# Reworking a minibinder against a Streptomyces nucleic acid-binding protein

The target was a nucleic acid-binding protein from an unclassified Streptomyces. Its site combined helical surfaces bearing arginine, lysine and aliphatic side chains with a region of strands and loops that presented tryptophans.

Target sequence: MAATYDFPSDLLAGQEELHQVRAELLALLKRLPWSVEPLDGFSDTGGWRKVERPASPGWTSDEQAEVEKLRQRERELAVFVSGHRFWSEVAPPETVDARMRLKHAHEAPGPDPA

The starting design was a helical minibinder of 84 residues: GEKEREKVVKKIAKVIVKFIKFEGPNLSKSEEKLMEEIARIVLRNLSDDKLEEIYFNNKFNPKGISLLQIQEIADEVMEAFAKQ

Predicted starting complex, target first:
Amino acid sequence: MAATYDFPSDLLAGQEELHQVRAELLALLKRLPWSVEPLDGFSDTGGWRKVERPASPGWTSDEQAEVEKLRQRERELAVFVSGHRFWSEVAPPETVDARMRLKHAHEAPGPDPA
Amino acid sequence: GEKEREKVVKKIAKVIVKFIKFEGPNLSKSEEKLMEEIARIVLRNLSDDKLEEIYFNNKFNPKGISLLQIQEIADEVMEAFAKQ
Repeated sequence: MAATYDFPSDLLAGQEELHQVRAELLALLKRLPWSVEPLDGFSDTGGWRKVERPASPGWTSDEQAEVEKLRQRERELAVFVSGHRFWSEVAPPETVDARMRLKHAHEAPGPDPA
Repeated sequence: GEKEREKVVKKIAKVIVKFIKFEGPNLSKSEEKLMEEIARIVLRNLSDDKLEEIYFNNKFNPKGISLLQIQEIADEVMEAFAKQ
């Protein structure tokens, strides 16, 4: 028997916006260098495995501001979703299931995004 | 070798659980321990290249793509936990 939850509309909307902000963040971060600060390239053999990275020019101030704007919105939405009073109505054994159901509520059956 | 890999697994598993707790389930102490154990299993099953990528990104750019990688693993861990 699959559990179902009647999520409030503001919680559903908040989770949907959180998903969109995170998708936007991922797309942006994939276009940016691997480090915020300018760094020389390196070959690290002192860690668990050999790691090589090219030199990074770092992020421009405009890029840092763009990421921070999205990160701030992400934090606001995450706090709103995680702190919603709906969760006080969910029996403790079901809490993780309920949160996973919310995360998938906006999804229709079908292919995953590429 | 394997001991160093396991240290990385343990470090990242704690990051995973911290992220899960931030997203909001109120976990009992026993649930938290189970969540961490599941996270270690998921991380152990990653390829060496993927695990090192996550570790490196967490170490050198914790506010960048590392958070999205952590979120992705956390979702897998929560899914596995919910199926217990």

All structures and binding effects were evaluated in silico, not measured. Each mutant was built from, and compared with, the best binder so far, called the reference. Residues below belong to the binder unless marked as the target's.

## The fourth helix and the target's helical face

Mutant 1 carried arginine in place of Asp75, and the bottom line was poorer predicted binding. Asp75, in the fourth helix, had formed a salt bridge with target Lys103, whereas the mutant could not be placed reliably on the target. Setting a positive charge opposite the lysine probably turned attraction into repulsion.

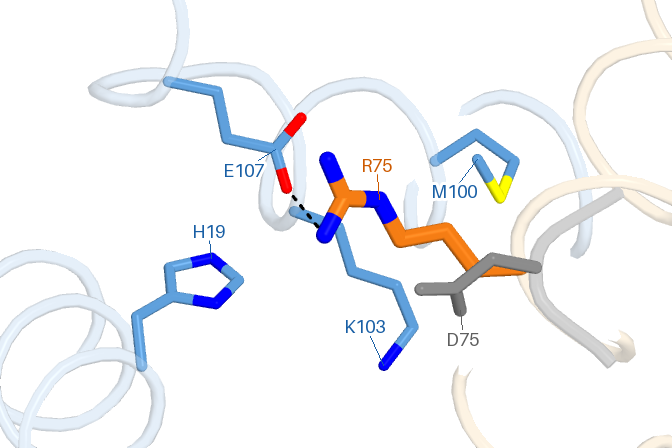
Arginine in place of Asp75, with the old side chain gray, the new one orange, and target residues, including Met100 and Lys103, blue. Dashes in these pictures mark polar contacts in a single prediction; the description keeps to bonds found in a majority of the models.

Judged against the reference, glutamate in place of Gln71 (mutant 2) made no real difference to predicted binding. The glutamine had only grazed target Arg22, while glutamate lay against it and formed a salt bridge. The cost of drawing both charges out of water may have offset the gain, and Gln71 stayed.

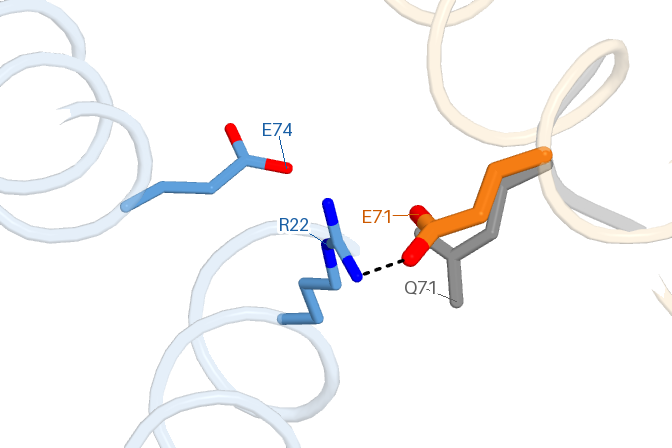
Glutamate in place of Gln71, with target Arg22 and Glu74.

When proline was introduced in place of Asp75 (mutant 3), predicted binding weakened. No dependable bound arrangement emerged. Proline cannot pair with target Lys103 and tends to disrupt helices, but since arginine also fared poorly here, the missing carboxylate was the simplest shared explanation.

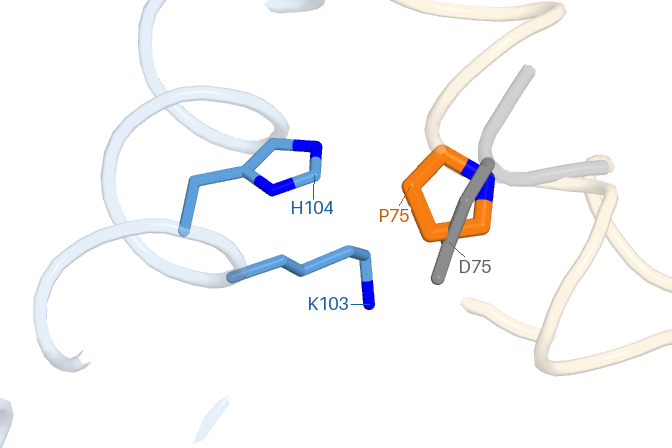
Proline in place of Asp75, with target Lys103 and His104.

For mutant 4, with glutamine in place of Leu51 and valine in place of Ala82, the upshot was poorer computed binding. Leu51, in the third helix, had rested on target Trp48, and Ala82, in the fourth, on target Asp97. The mutant's placement was too uncertain to read contacts from. A polar group beside the tryptophan or a branched residue in the helix could each have been responsible.

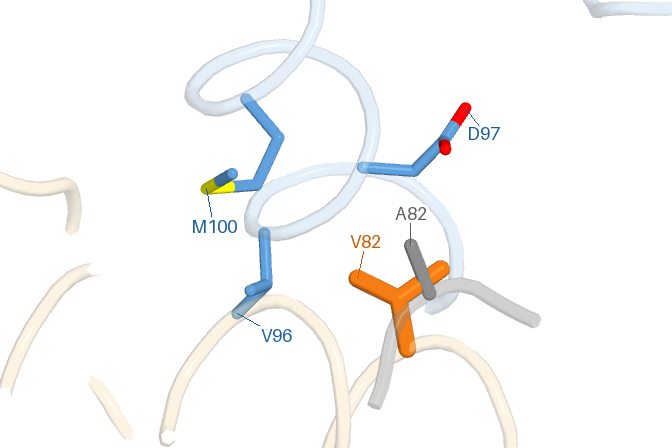
Valine in place of Ala82, with target Val96, Asp97 and Met100.

Compared with the reference, glycine in place of Leu67 and tyrosine in place of Leu68 (mutant 5) left modelled binding about level. Glycine gave up the contact with target Arg71, and tyrosine kept target Leu26 but lost target Leu25. The contacts did not explain why these losses were tolerated, and neither change was kept.

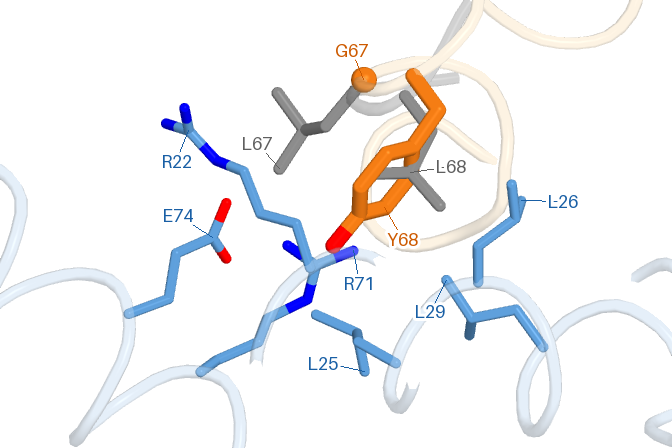
Glycine in place of Leu67 and tyrosine in place of Leu68, with target Leu25, Leu26 and Arg71.

## The third helix and the target's tryptophan loops

With glutamate in place of Asp49 (mutant 6), predicted binding was essentially unchanged. The longer side chain lost the salt bridge to target Arg49. Meanwhile, Glu52 gained one with target Arg53 and Asp75 settled against target Lys103, perhaps compensating. The starting design remained the reference.

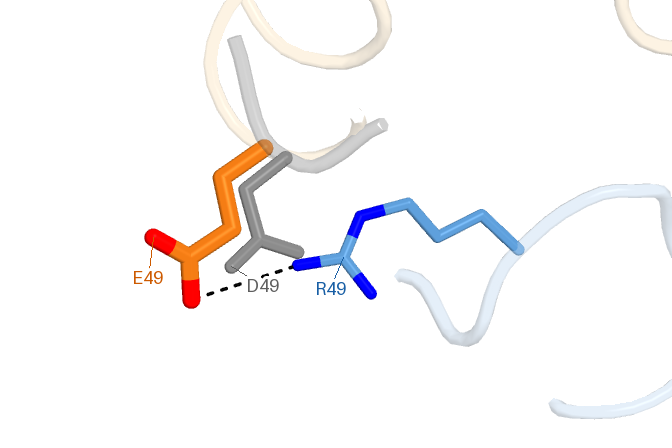
Glutamate in place of Asp49, with target Arg49.

Mutant 7 combined asparagine in place of Gly24 with valine in place of Phe60, and the result was improved predicted binding. Valine nestled against target Trp34, which the larger phenylalanine had only brushed. Loop position 24 stayed peripheral, its faint contacts shifting from target Ser82 and Arg99 to target Val96 and Arg99. Elsewhere, Gln71 gained a hydrogen bond to target Glu74, while Pro25 and Ala82 lost their packing against target Arg99 and Asp97, respectively. A closer fit at the tryptophan was plausible, although neither change was tested alone. Both entered the new reference.

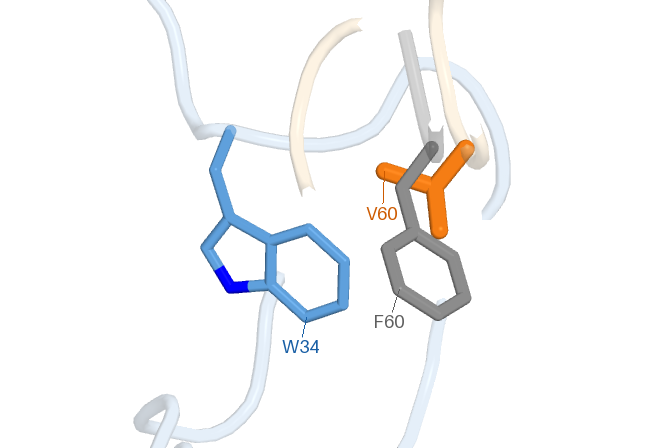
Valine in place of Phe60, with target Trp34.

Judged against this reference, tyrosine in place of Leu51 (mutant 8) diminished predicted binding. Tyrosine still met target Trp48, but Glu4, in the first helix, lost its contact with that ring. The bulkier side chain may have disturbed the way the two helices cradled the tryptophan.

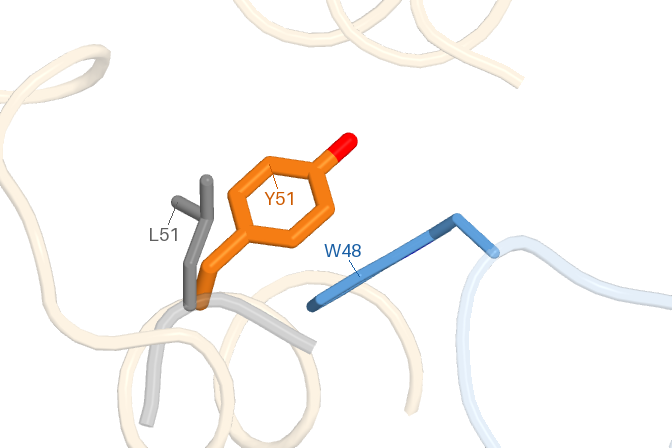
Tyrosine in place of Leu51, with target Trp48.

## Contacts along the target's helices

When glutamine in place of Glu31 and isoleucine in place of Leu67 were introduced (mutant 9), computed binding hardly moved. Position 31, in the second helix, went from no lasting contact to skimming target Pro92 and Pro93. Isoleucine leaned on target Arg71, which leucine touched only lightly in this reference. Both positions appeared tolerant, and the pair was set aside.

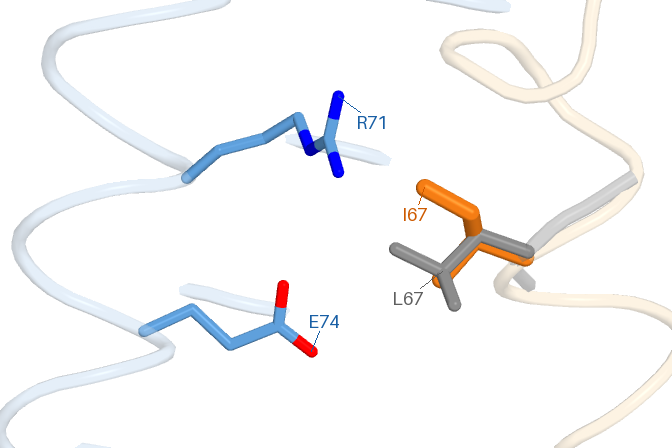
Isoleucine in place of Leu67, with target Arg71 and Glu74.

The bottom line on leucine in place of Phe22 (mutant 10) was that predicted binding stayed about the same. The first-helix ring had covered target Ala78 and Val79, whereas leucine just reached target Ser82. That small hydrophobic patch seemed to contribute little. The reference kept Phe22.

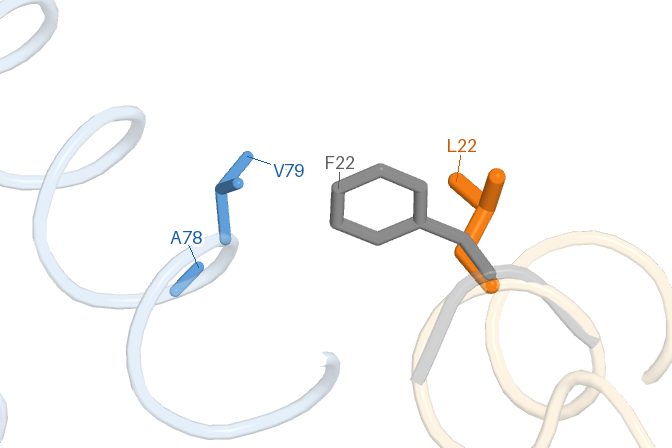
Leucine in place of Phe22, with target Ala78 and Val79.

Relative to the reference, arginine in place of Lys63 (mutant 11) improved modelled binding. Both loop residues lay against target Arg71 and made a backbone hydrogen bond with it. Arginine also brought its positive charge close to that target side chain, normally a penalty, so the contacts did not account for the gain. Arg63 was carried forward.

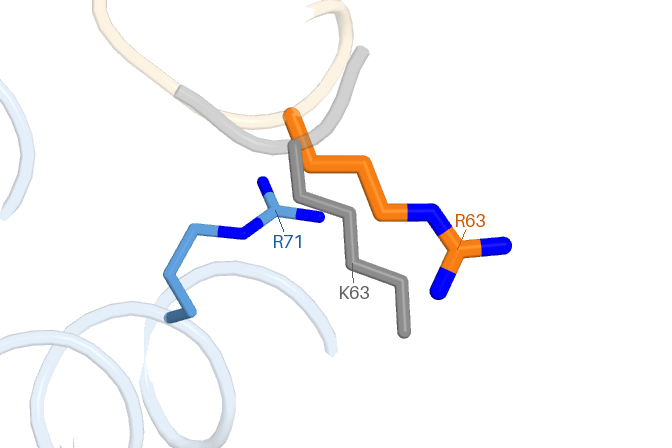
Arginine in place of Lys63, with target Arg71.

When aspartate was put in place of both Phe19 and Glu23 in the first helix (mutant 12), predicted binding weakened. Asp23 preserved the salt bridge to target Lys103 and the backbone hydrogen bond to target Arg99, while position 19 lost a glancing contact with target Arg22. Phe22 gained a backbone hydrogen bond to target Ser82, and Arg63 lost both its bond and its close charge approach to target Arg71. Removing Phe19 might have loosened the binder's own packing, but the two changes could not be separated.

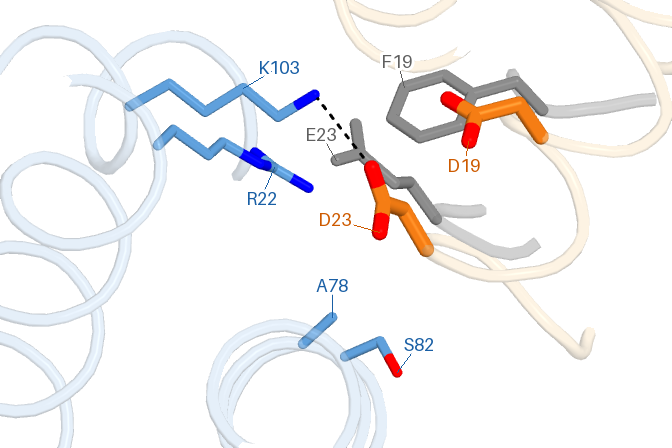
Aspartate in place of Phe19 and Glu23, with target Arg22, Ser82 and Lys103.

## The target's strands and neighboring loops

For asparagine in place of Asp48 (mutant 13), the verdict was essentially unaffected predicted binding. The neutral amide still sat against target Trp48 and Arg49, though the backbone hydrogen bond to the latter disappeared. Neither that bond nor the charge seemed essential at this third-helix position. The change was not adopted.

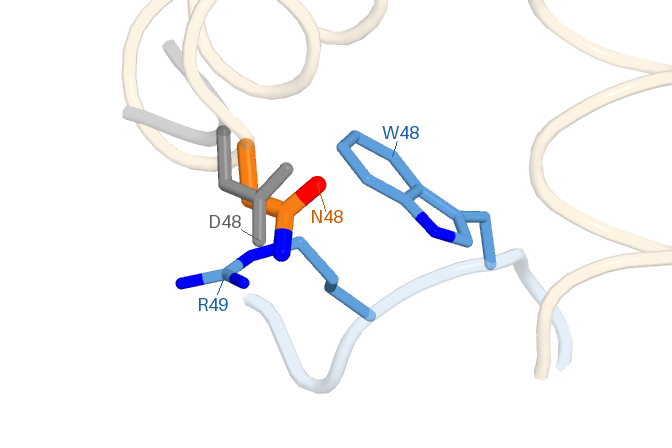
Asparagine in place of Asp48, with target Trp48 and Arg49.

Judged against the reference, tryptophan in place of Phe56 together with valine in place of Asn61 (mutant 14) reduced computed binding. From the third helix, Phe56 had spanned target Trp34, Phe42, Val51 and Arg53. Tryptophan held the strand residues but lost target Trp34. In the loop, Val61 still grazed target Trp34 but dropped the asparagine's light contacts with target Val36 and Trp59. Either change could have carried the cost.

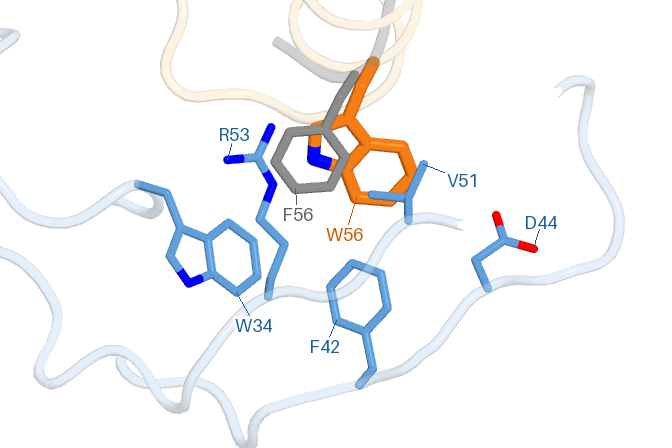
Tryptophan in place of Phe56, with target Trp34, Phe42, Val51 and Arg53.

With isoleucine alone in place of Phe56 (mutant 15), predicted binding was weakened. Isoleucine reached target Phe42 and Val51 but no longer packed against target Trp34 or Arg53. Asn57 gained a hydrogen bond to target Arg53, but Glu52 lost its salt bridge there, Arg63 its backbone bond to target Arg71, and Leu68 its contact with target Leu25. Both replacements for Phe56 had lost target Trp34, suggesting that the phenyl ring had the size and shape to bridge loop and strands.

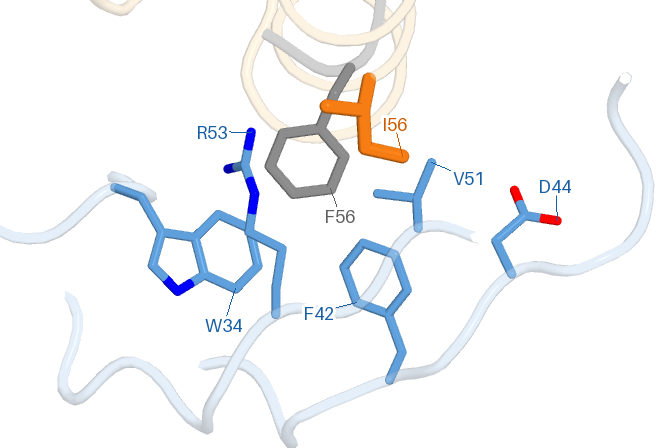
Isoleucine in place of Phe56, with target Trp34, Phe42, Val51 and Arg53.

The bottom line on asparagine in place of Arg63 (mutant 16) was greatly improved predicted binding. The residue left target Arg71, tucked against target Trp34 and Trp59, and hydrogen-bonded to the backbone of target Trp34. Neighboring Pro62 settled onto target Trp34 and Ser35 and made a main-chain hydrogen bond with the backbone of target Val36. In exchange, Val60 lost its packing on target Trp34, and Gln71 its hydrogen bonds to target Arg22 and Glu74. A short, neutral amide probably let the loop seat where the long, charged lysine and arginine had not. This mutant became the reference.

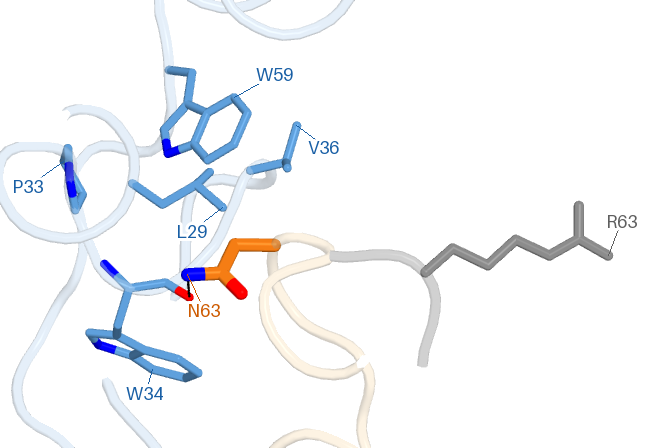
Asparagine in place of Arg63, with the old binder laid onto the new pose beside target Trp34, Val36 and Trp59.

When glutamate in place of Val60 and lysine in place of Asn63 were introduced (mutant 17), predicted binding fell sharply. Val60 had by then rested on target Phe42, whereas glutamate found no stable partner. Lys63 returned to a backbone hydrogen bond with target Arg71, Pro62 came off target Trp34 and Ser35, and Asp48 lost its backbone bond to target Arg49. Phe22, Asn61 and Leu67 gained contacts with target Ala78, Trp34 and Arg71, respectively, which apparently did not compensate. The result fitted the earlier preference for Asn63, though charging position 60 may also have hurt.

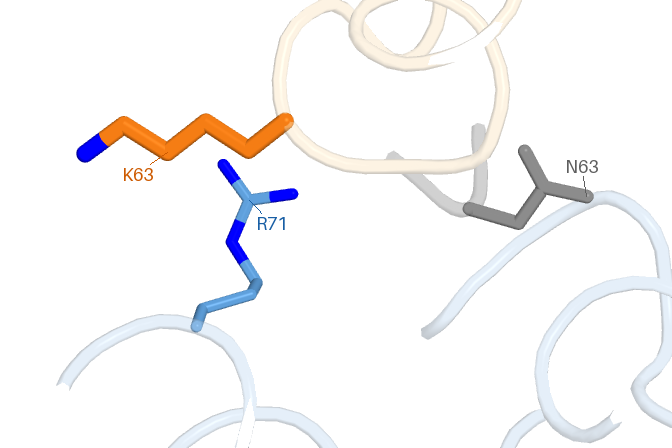
Lysine in place of Asn63, with the old binder laid onto the new pose beside target Arg71.

## The whole interface

The best design was mutant 16, predicted to bind far better than the start. It carried asparagine in place of Gly24, valine in place of Phe60 and asparagine in place of Lys63.

Final sequence: GEKEREKVVKKIAKVIVKFIKFENPNLSKSEEKLMEEIARIVLRNLSDDKLEEIYFNNKVNPNGISLLQIQEIADEVMEAFAKQ

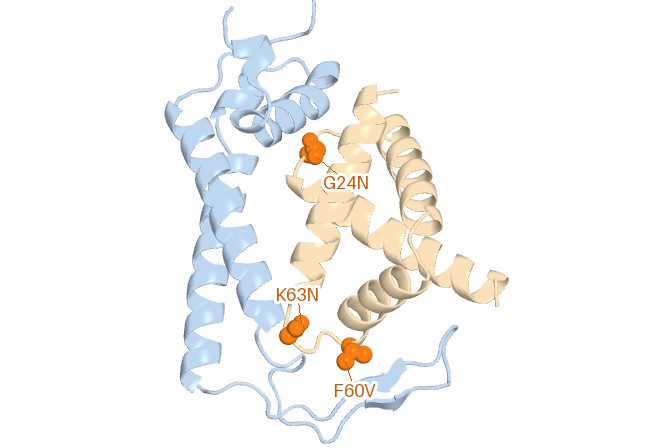
The final complex, with the target pale blue, the binder pale orange, and side chains that differ from the start as orange spheres.

The predictions favored a binder that fitted closely around the target's tryptophans. That meant a short, neutral hydrogen-bonding residue, asparagine, at position 63 against target Trp34 and Trp59, supported by Pro62. It also meant phenylalanine at 56 across the loop and strands, and leucine at 51 beside target Trp48. On the helical face, they favored an acidic residue at 75 opposite target Lys103. Val60 and Asn24 were favored only as a pair.

The changes tried at 22, 31, 48, 49, 67, 68 and 71 mattered little, even when a salt bridge was added. The predictions argued against arginine or proline at 75, tyrosine at 51, isoleucine at 56 and long, positively charged side chains at 63.